Client: The target is a helix-turn-helix transcriptional regulator from Hungatella: MPGMGEIIKRLRIENDMTLEELGDKVGVGKSTVRKWENGIIANMKRDKIAKVASVFGVSPSYLMGWDNDEKQEDIEAAASALDLVYNDKNIQLITEKCSQLKNEASIKRLLRYIDLLIEEENEP

The starting antibody Fv, numbered sequentially along each chain, is: VH: QVQLQQSGAELVKPGASVKLSCKASGYTFSLYGMQWVKQRPGQGLEWIGEIDPFFDYINYNQKFKGKATLTVDTSSSTAYMQLSSLTSEDSAVYYCANKRGSYIYWGQGTTLTVSS VL: DVVMTQTPLSLPVSLGDQASISCRSSQSVLYSDGSYGLHWYLQKPGQSPKLLIYKASNRASGVPDRFSGSGSGTDFTLKISRVEAEDLGVYFCSQDLRFPYTFGGGTKLEIK

Consultant: All structures and binding outcomes here are computed, and none has been measured.

Client: What happens with heavy-chain Phe54 to Glu and Gly101 to Leu?

Consultant: Phe54 rests against the target's Arg46, Trp66, Ala79 and Leu82, while Gly101 skims its Asp67, Asp69 and Gln72. The predicted effect is strongly negative, and no reliable binding mode emerges. A charge probably suits Phe54's largely nonpolar site poorly, though Leu101 may contribute.

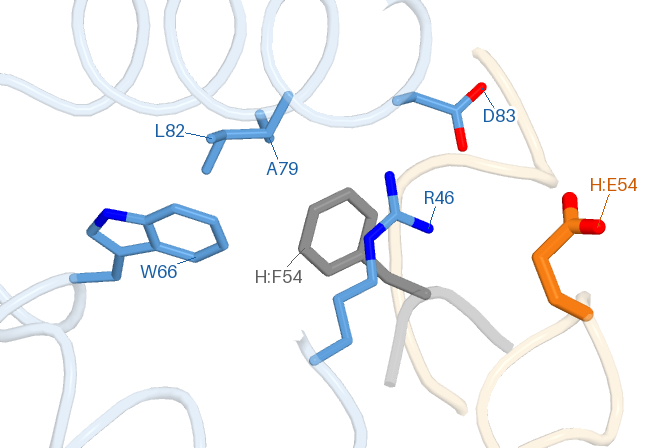
Heavy-chain Phe54 (gray) to Glu (orange), with target Arg46, Trp66, Ala79, Leu82 and Asp83 (blue). Here and below, any dashes link polar atoms that lie close in one sampled model; the text goes by what most predictions agree on, which may be fewer bonds.

Client: And heavy-chain Gly101 to Tyr with light-chain Phe99 to Thr?

Consultant: Gly101 makes little contact; Phe99 covers target Gly57, Val58 and Ser59, with a backbone hydrogen bond to Gly57. The pair is predicted to be tolerated, without gain. Tyr101 meets target Asn68 and Asp69, and Thr99 covers less but keeps the backbone bond, which needs no ring.

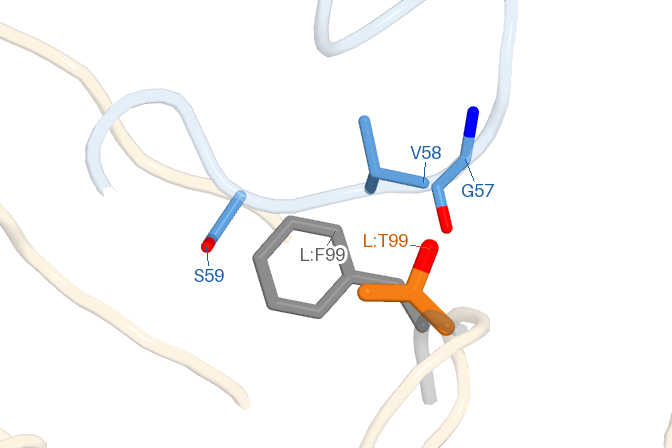
Light-chain Phe99 to Thr, with target Gly57, Val58 and Ser59.

Client: What about heavy-chain Glu50 to Thr and light-chain Arg98 to Glu?

Consultant: Glu50 has no lasting contact, whereas Arg98 forms a salt bridge with target Glu14 and hydrogen-bonds to the target's Phe56 backbone. This variant comes out far behind in the prediction, without a credible placement. Repulsion from Glu14 is plausible, but the substitutions are not separated.

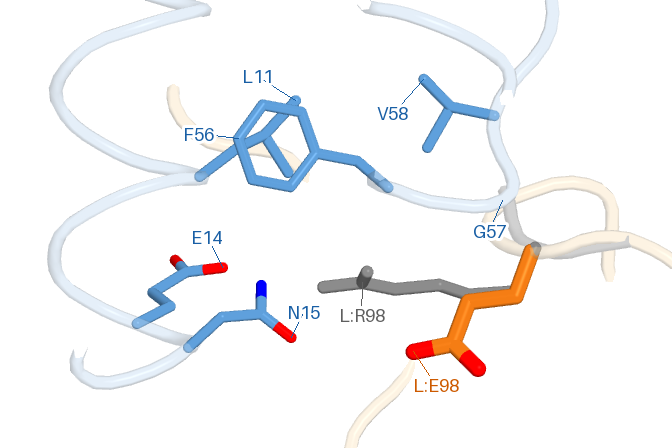
Light-chain Arg98 to Glu, with target Leu11, Glu14 and Phe56.

Client: How about heavy-chain Arg100 to Leu with light-chain Ser32 to Phe?

Consultant: Arg100 touches target Gln72 and pairs with Glu76; Ser32 hydrogen-bonds to target Arg10 and Tyr62. The modelled interface improves, making this the reference. Leu100 only brushes Gln72, but Phe32 spreads over the target's Met1, Pro2, Ile7, Tyr62 and Gly65. That added burial may outweigh the lost salt bridge, though neither substitution can be credited alone.

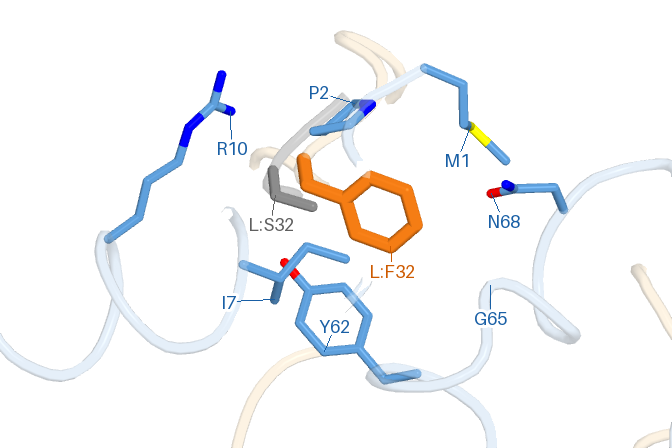
Light-chain Ser32 to Phe, with target Met1, Pro2, Ile7, Tyr62 and Gly65.

Client: What does heavy-chain Tyr57 to Phe do?

Consultant: Tyr57 lies against target Ala50, Ser54 and Pro60. The variant is more likely to bind, by the model, and becomes the reference. Phe57 keeps those neighbours and adds Ala53. Only a hydroxyl is removed, so this mostly nonpolar patch seems to prefer a plain ring.

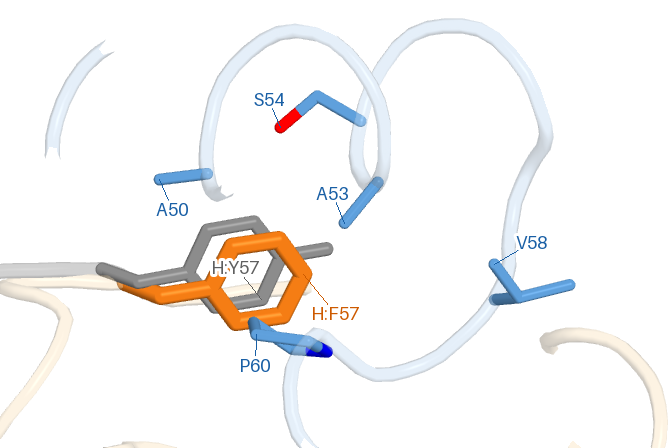
Heavy-chain Tyr57 to Phe, with target Ala50, Ala53, Ser54 and Pro60.

Client: And light-chain Tyr31 to Ile?

Consultant: Tyr31 leans on the target's Tyr62. The prediction is essentially level, so the reference stands. Ile31 touches the same residue, suggesting that this contact needs no aromatic partner.

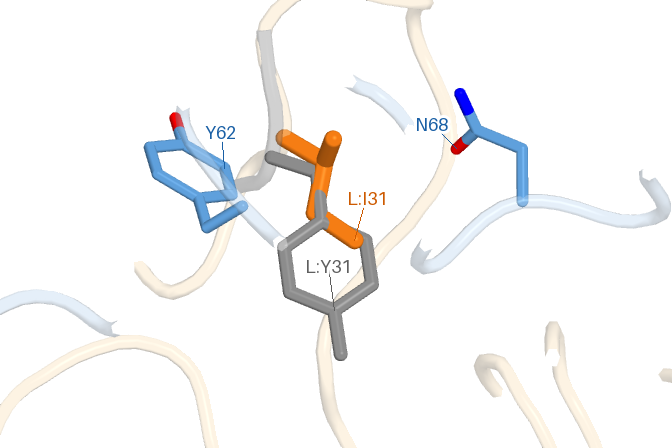
Light-chain Tyr31 to Ile, with target Tyr62 and Asn68.

Client: What about heavy-chain Phe54 to Tyr with light-chain Tyr31 to Pro?

Consultant: Phe54 sits among target Arg46, Trp66, Ala79 and Leu82, and Tyr31 against target Tyr62. The predicted effect is positive, and both substitutions enter the reference. Tyr54 keeps the ring's contacts and adds hydrogen bonds to the target's Asp83 and Ala79 backbone. Pro31 still meets Tyr62. The hydroxyl offers a likely explanation, although proline may also help by stiffening its loop.

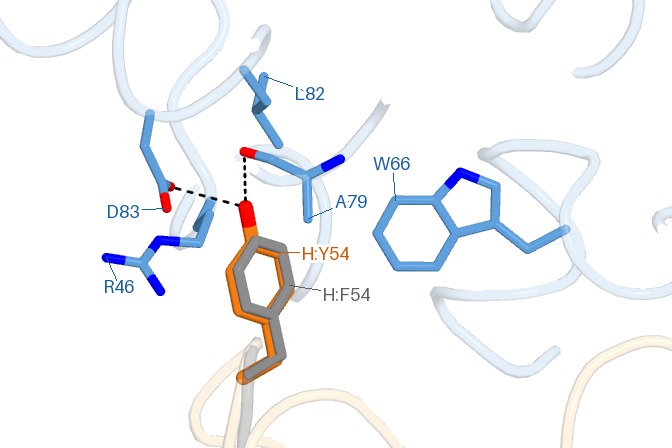
Heavy-chain Phe54 to Tyr, with target Arg46, Trp66, Ala79, Leu82 and Asp83.

Client: How do heavy-chain Lys99 to Ser and light-chain Asp33 to Pro fare?

Consultant: Lys99 forms a salt bridge with target Asp67; Asp33 touches target Met1 and hydrogen-bonds to Asn68. The modelled interface deteriorates. Neither replacement holds a steady contact, so the lost polar links probably account for it.

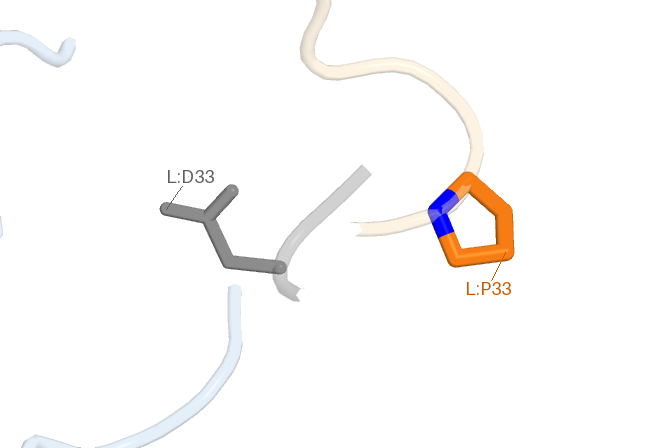
Close-up of light-chain Asp33 to Pro.

Client: And light-chain Pro31 to Leu with Arg98 to Asp?

Consultant: Pro31 contacts target Tyr62, and Arg98 pairs with target Glu14. The combination is predicted to be severely damaging, leaving no dependable complex. Since position 31 accepted the similar Ile, suspicion falls on again placing an acid opposite Glu14.

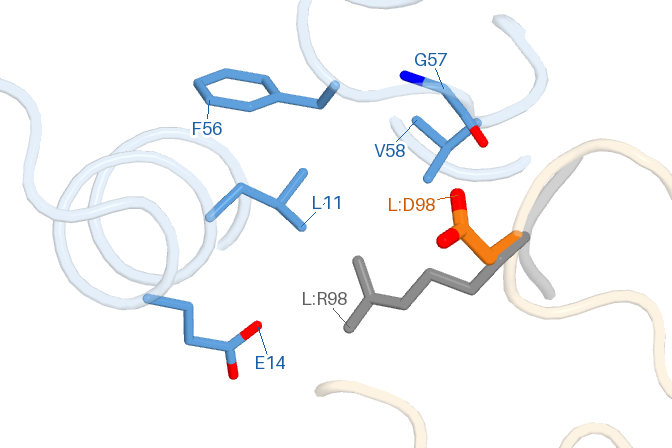
Light-chain Arg98 to Asp, with target Leu11, Glu14 and Phe56.

Client: What of heavy-chain Tyr54 to Asp and Phe55 to Gln?

Consultant: Tyr54 reaches from target Arg46 to Asp83, and Phe55 nestles among the target's Arg46, Ile49, Pro60, Met64 and Trp66. This variant is far less likely to bind, by the model, and finds no convincing pose. Smaller polar groups presumably cannot replace the rings on this hydrophobic surface.

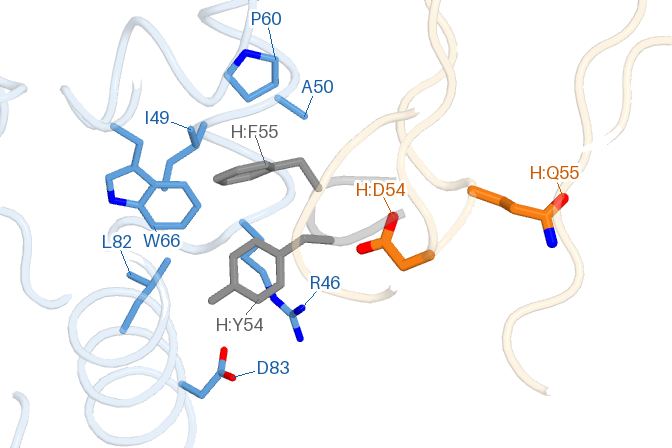
Heavy-chain Tyr54 to Asp and Phe55 to Gln, with target Arg46, Ile49, Pro60, Trp66 and Leu82.

Client: How about heavy-chain Phe55 to Val with light-chain Ser35 to Gly?

Consultant: Phe55 occupies that site beside target Trp66, while Ser35 grazes target Asn68. The predicted effect is negative. Val55 keeps most neighbours and gains Ala50 but misses Trp66; Gly35 has no stable contact. Valine may be too short despite being nonpolar.

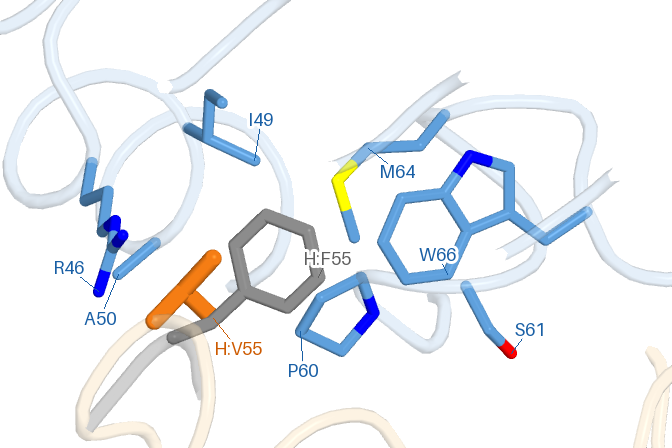
Heavy-chain Phe55 to Val, with target Ile49, Ala50, Pro60, Met64 and Trp66.

Client: And heavy-chain Tyr103 to Ser with light-chain Phe32 to Val?

Consultant: Tyr103 makes no consistent contact, and in the current reference Phe32 lies against target Pro2 and Arg10. The modelled interface holds about steady, and the reference is kept. Ser103 stays clear, while Val32 meets target Ile7 and Arg10 and hydrogen-bonds through its backbone to Arg10 and Tyr62. A smaller nonpolar residue apparently suffices.

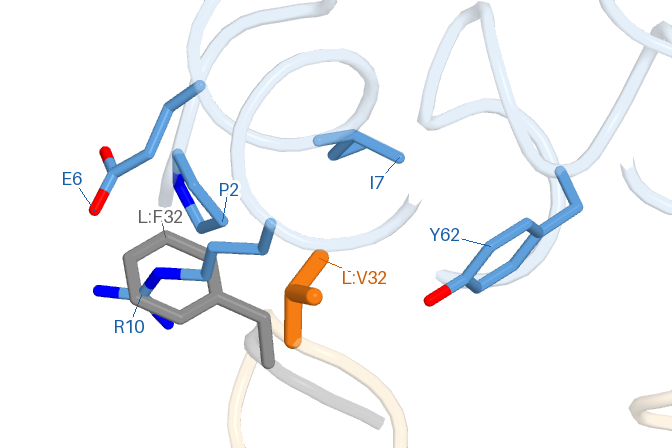
Light-chain Phe32 to Val, with target Pro2, Ile7, Arg10 and Tyr62.

Client: What happens with heavy-chain Phe55 to His and Lys99 to Arg?

Consultant: Phe55 spans target Ile49 to Trp66, and Lys99 pairs with target Asp67. The variant falls far behind in the prediction. The antibody shifts, His55 loses Trp66, and Arg99 touches Trp66 instead of bridging to Asp67. Keeping a ring and a positive charge seems insufficient when polarity and shape change.

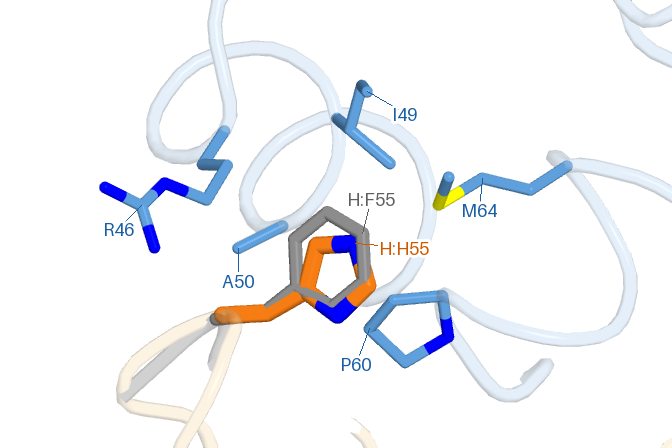
Heavy-chain Phe55 to His, with target Arg46, Ile49, Pro60 and Met64.

Client: What about light-chain Asp33 to Asn and Phe99 to Met?

Consultant: Asp33 contacts target Met1 and Asn68; Phe99 lines target Gly57 through Ser59. The predicted effect is neutral, so neither is adopted. Asn33 touches target Pro2 instead, and Met99 reproduces the ring's contacts and the Gly57 backbone bond. Both positions look permissive.

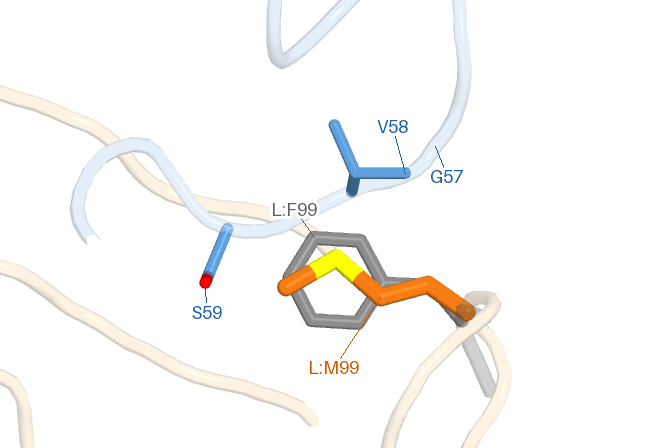
Light-chain Phe99 to Met, with target Gly57, Val58 and Ser59.

Client: And heavy-chain Tyr27 to Met with Phe57 to Leu?

Consultant: Tyr27 scarcely reaches target Gln72, while Phe57 covers target Ala50, Ala53, Ser54 and Pro60. Binding becomes less likely, by the model. Met27 remains peripheral, and Leu57 loses Ala53 and Ser54, perhaps because it lacks the ring's broad face.

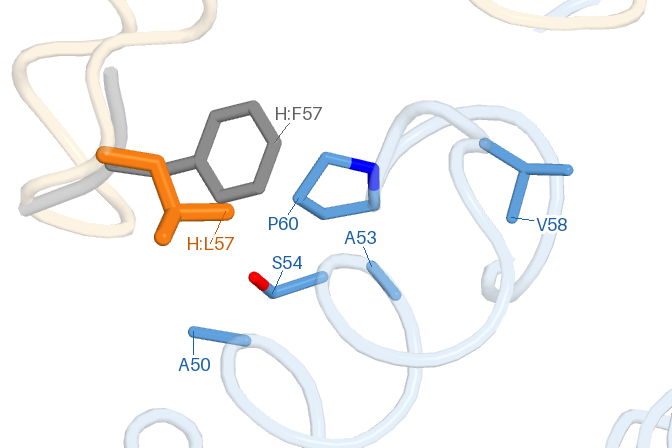
Heavy-chain Phe57 to Leu, with target Ala50, Ala53, Ser54 and Pro60.

Client: How about heavy-chain Phe57 to Tyr with light-chain Phe32 to Tyr?

Consultant: Phe57 covers that same patch, and Phe32 touches target Pro2 and Arg10. The pair comes out behind in the prediction. Tyr57 loses target Ala53, while Tyr32 moves toward target Leu11 and hydrogen-bonds to Glu14. Undoing the earlier gain at position 57 could explain this, leaving Tyr32's own effect uncertain.

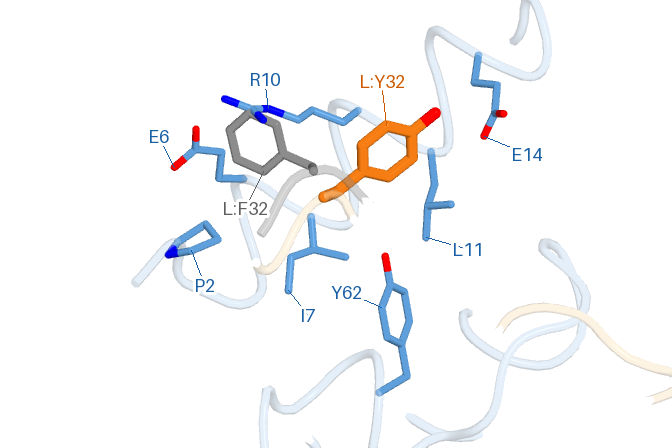
Light-chain Phe32 to Tyr, with target Pro2, Arg10, Leu11, Glu14 and Tyr62.

Client: And heavy-chain Glu50 to Leu with Phe55 to Ser?

Consultant: Glu50 just grazes target Ser59, and Phe55 fills the site around target Ile49, Met64 and Trp66. These substitutions are predicted to be damaging. Leu50 makes little contact, Ser55 retains only target Pro60, and heavy-chain Tyr54 loses its contacts with target Leu82 and Asp83. Phe55 may therefore also position its neighbour.

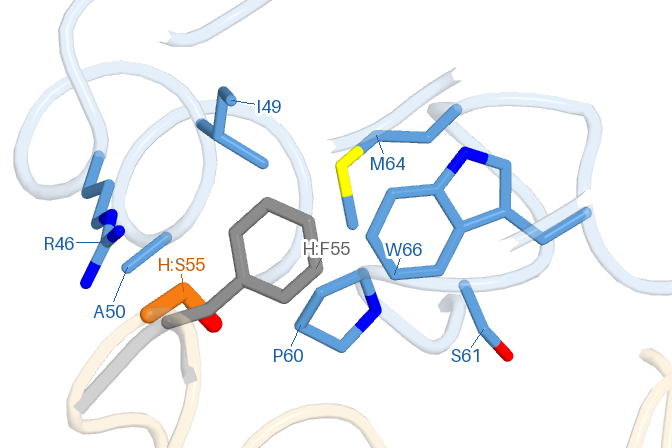
Heavy-chain Phe55 to Ser, with target Arg46, Ile49, Pro60, Met64 and Trp66.

Client: Which design is best overall?

Consultant: The one carrying heavy-chain Tyr54, Phe57 and Leu100 with light-chain Pro31 and Phe32. It comes out far ahead of the start in the prediction, with a confidently modelled interface: VH: QVQLQQSGAELVKPGASVKLSCKASGYTFSLYGMQWVKQRPGQGLEWIGEIDPYFDFINYNQKFKGKATLTVDTSSSTAYMQLSSLTSEDSAVYYCANKLGSYIYWGQGTTLTVSS VL: DVVMTQTPLSLPVSLGDQASISCRSSQSVLPFDGSYGLHWYLQKPGQSPKLLIYKASNRASGVPDRFSGSGSGTDFTLKISRVEAEDLGVYFCSQDLRFPYTFGGGTKLEIK

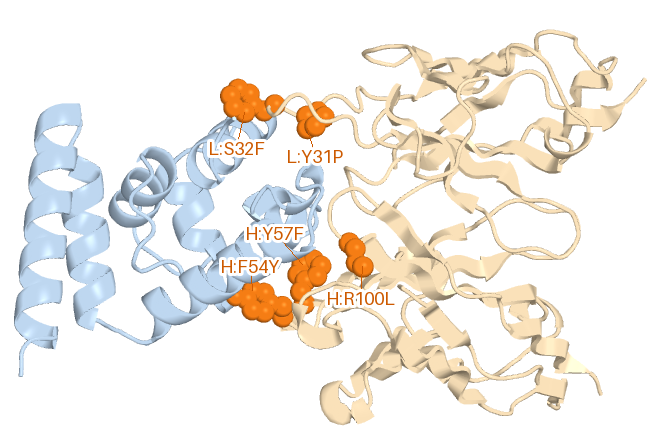
The final complex, with the target pale blue, the antibody pale orange and substituted side chains as orange spheres.

Client: What does this target want from a binder?

Consultant: The predictions favor an aromatic cluster in the heavy chain's second binding loop: Tyr54 reaching target Asp83, Phe55 between target Ile49 and Trp66, and Phe57 over target Ala53 and Pro60. They also favor light-chain Arg98 opposite target Glu14 and heavy-chain Lys99 opposite target Asp67.

There is more latitude in the light chain, where position 31 accepts Tyr, Ile or Pro, position 32 Phe or Val, and position 99 Phe, Met or Thr with the backbone bond to target Gly57 intact.

The predictions argue against acids at heavy-chain 54 or light-chain 98, smaller or polar residues at heavy-chain 55, and a hydroxyl at heavy-chain 57. That last point has a single substitution behind it; most of the others are inferred from paired changes.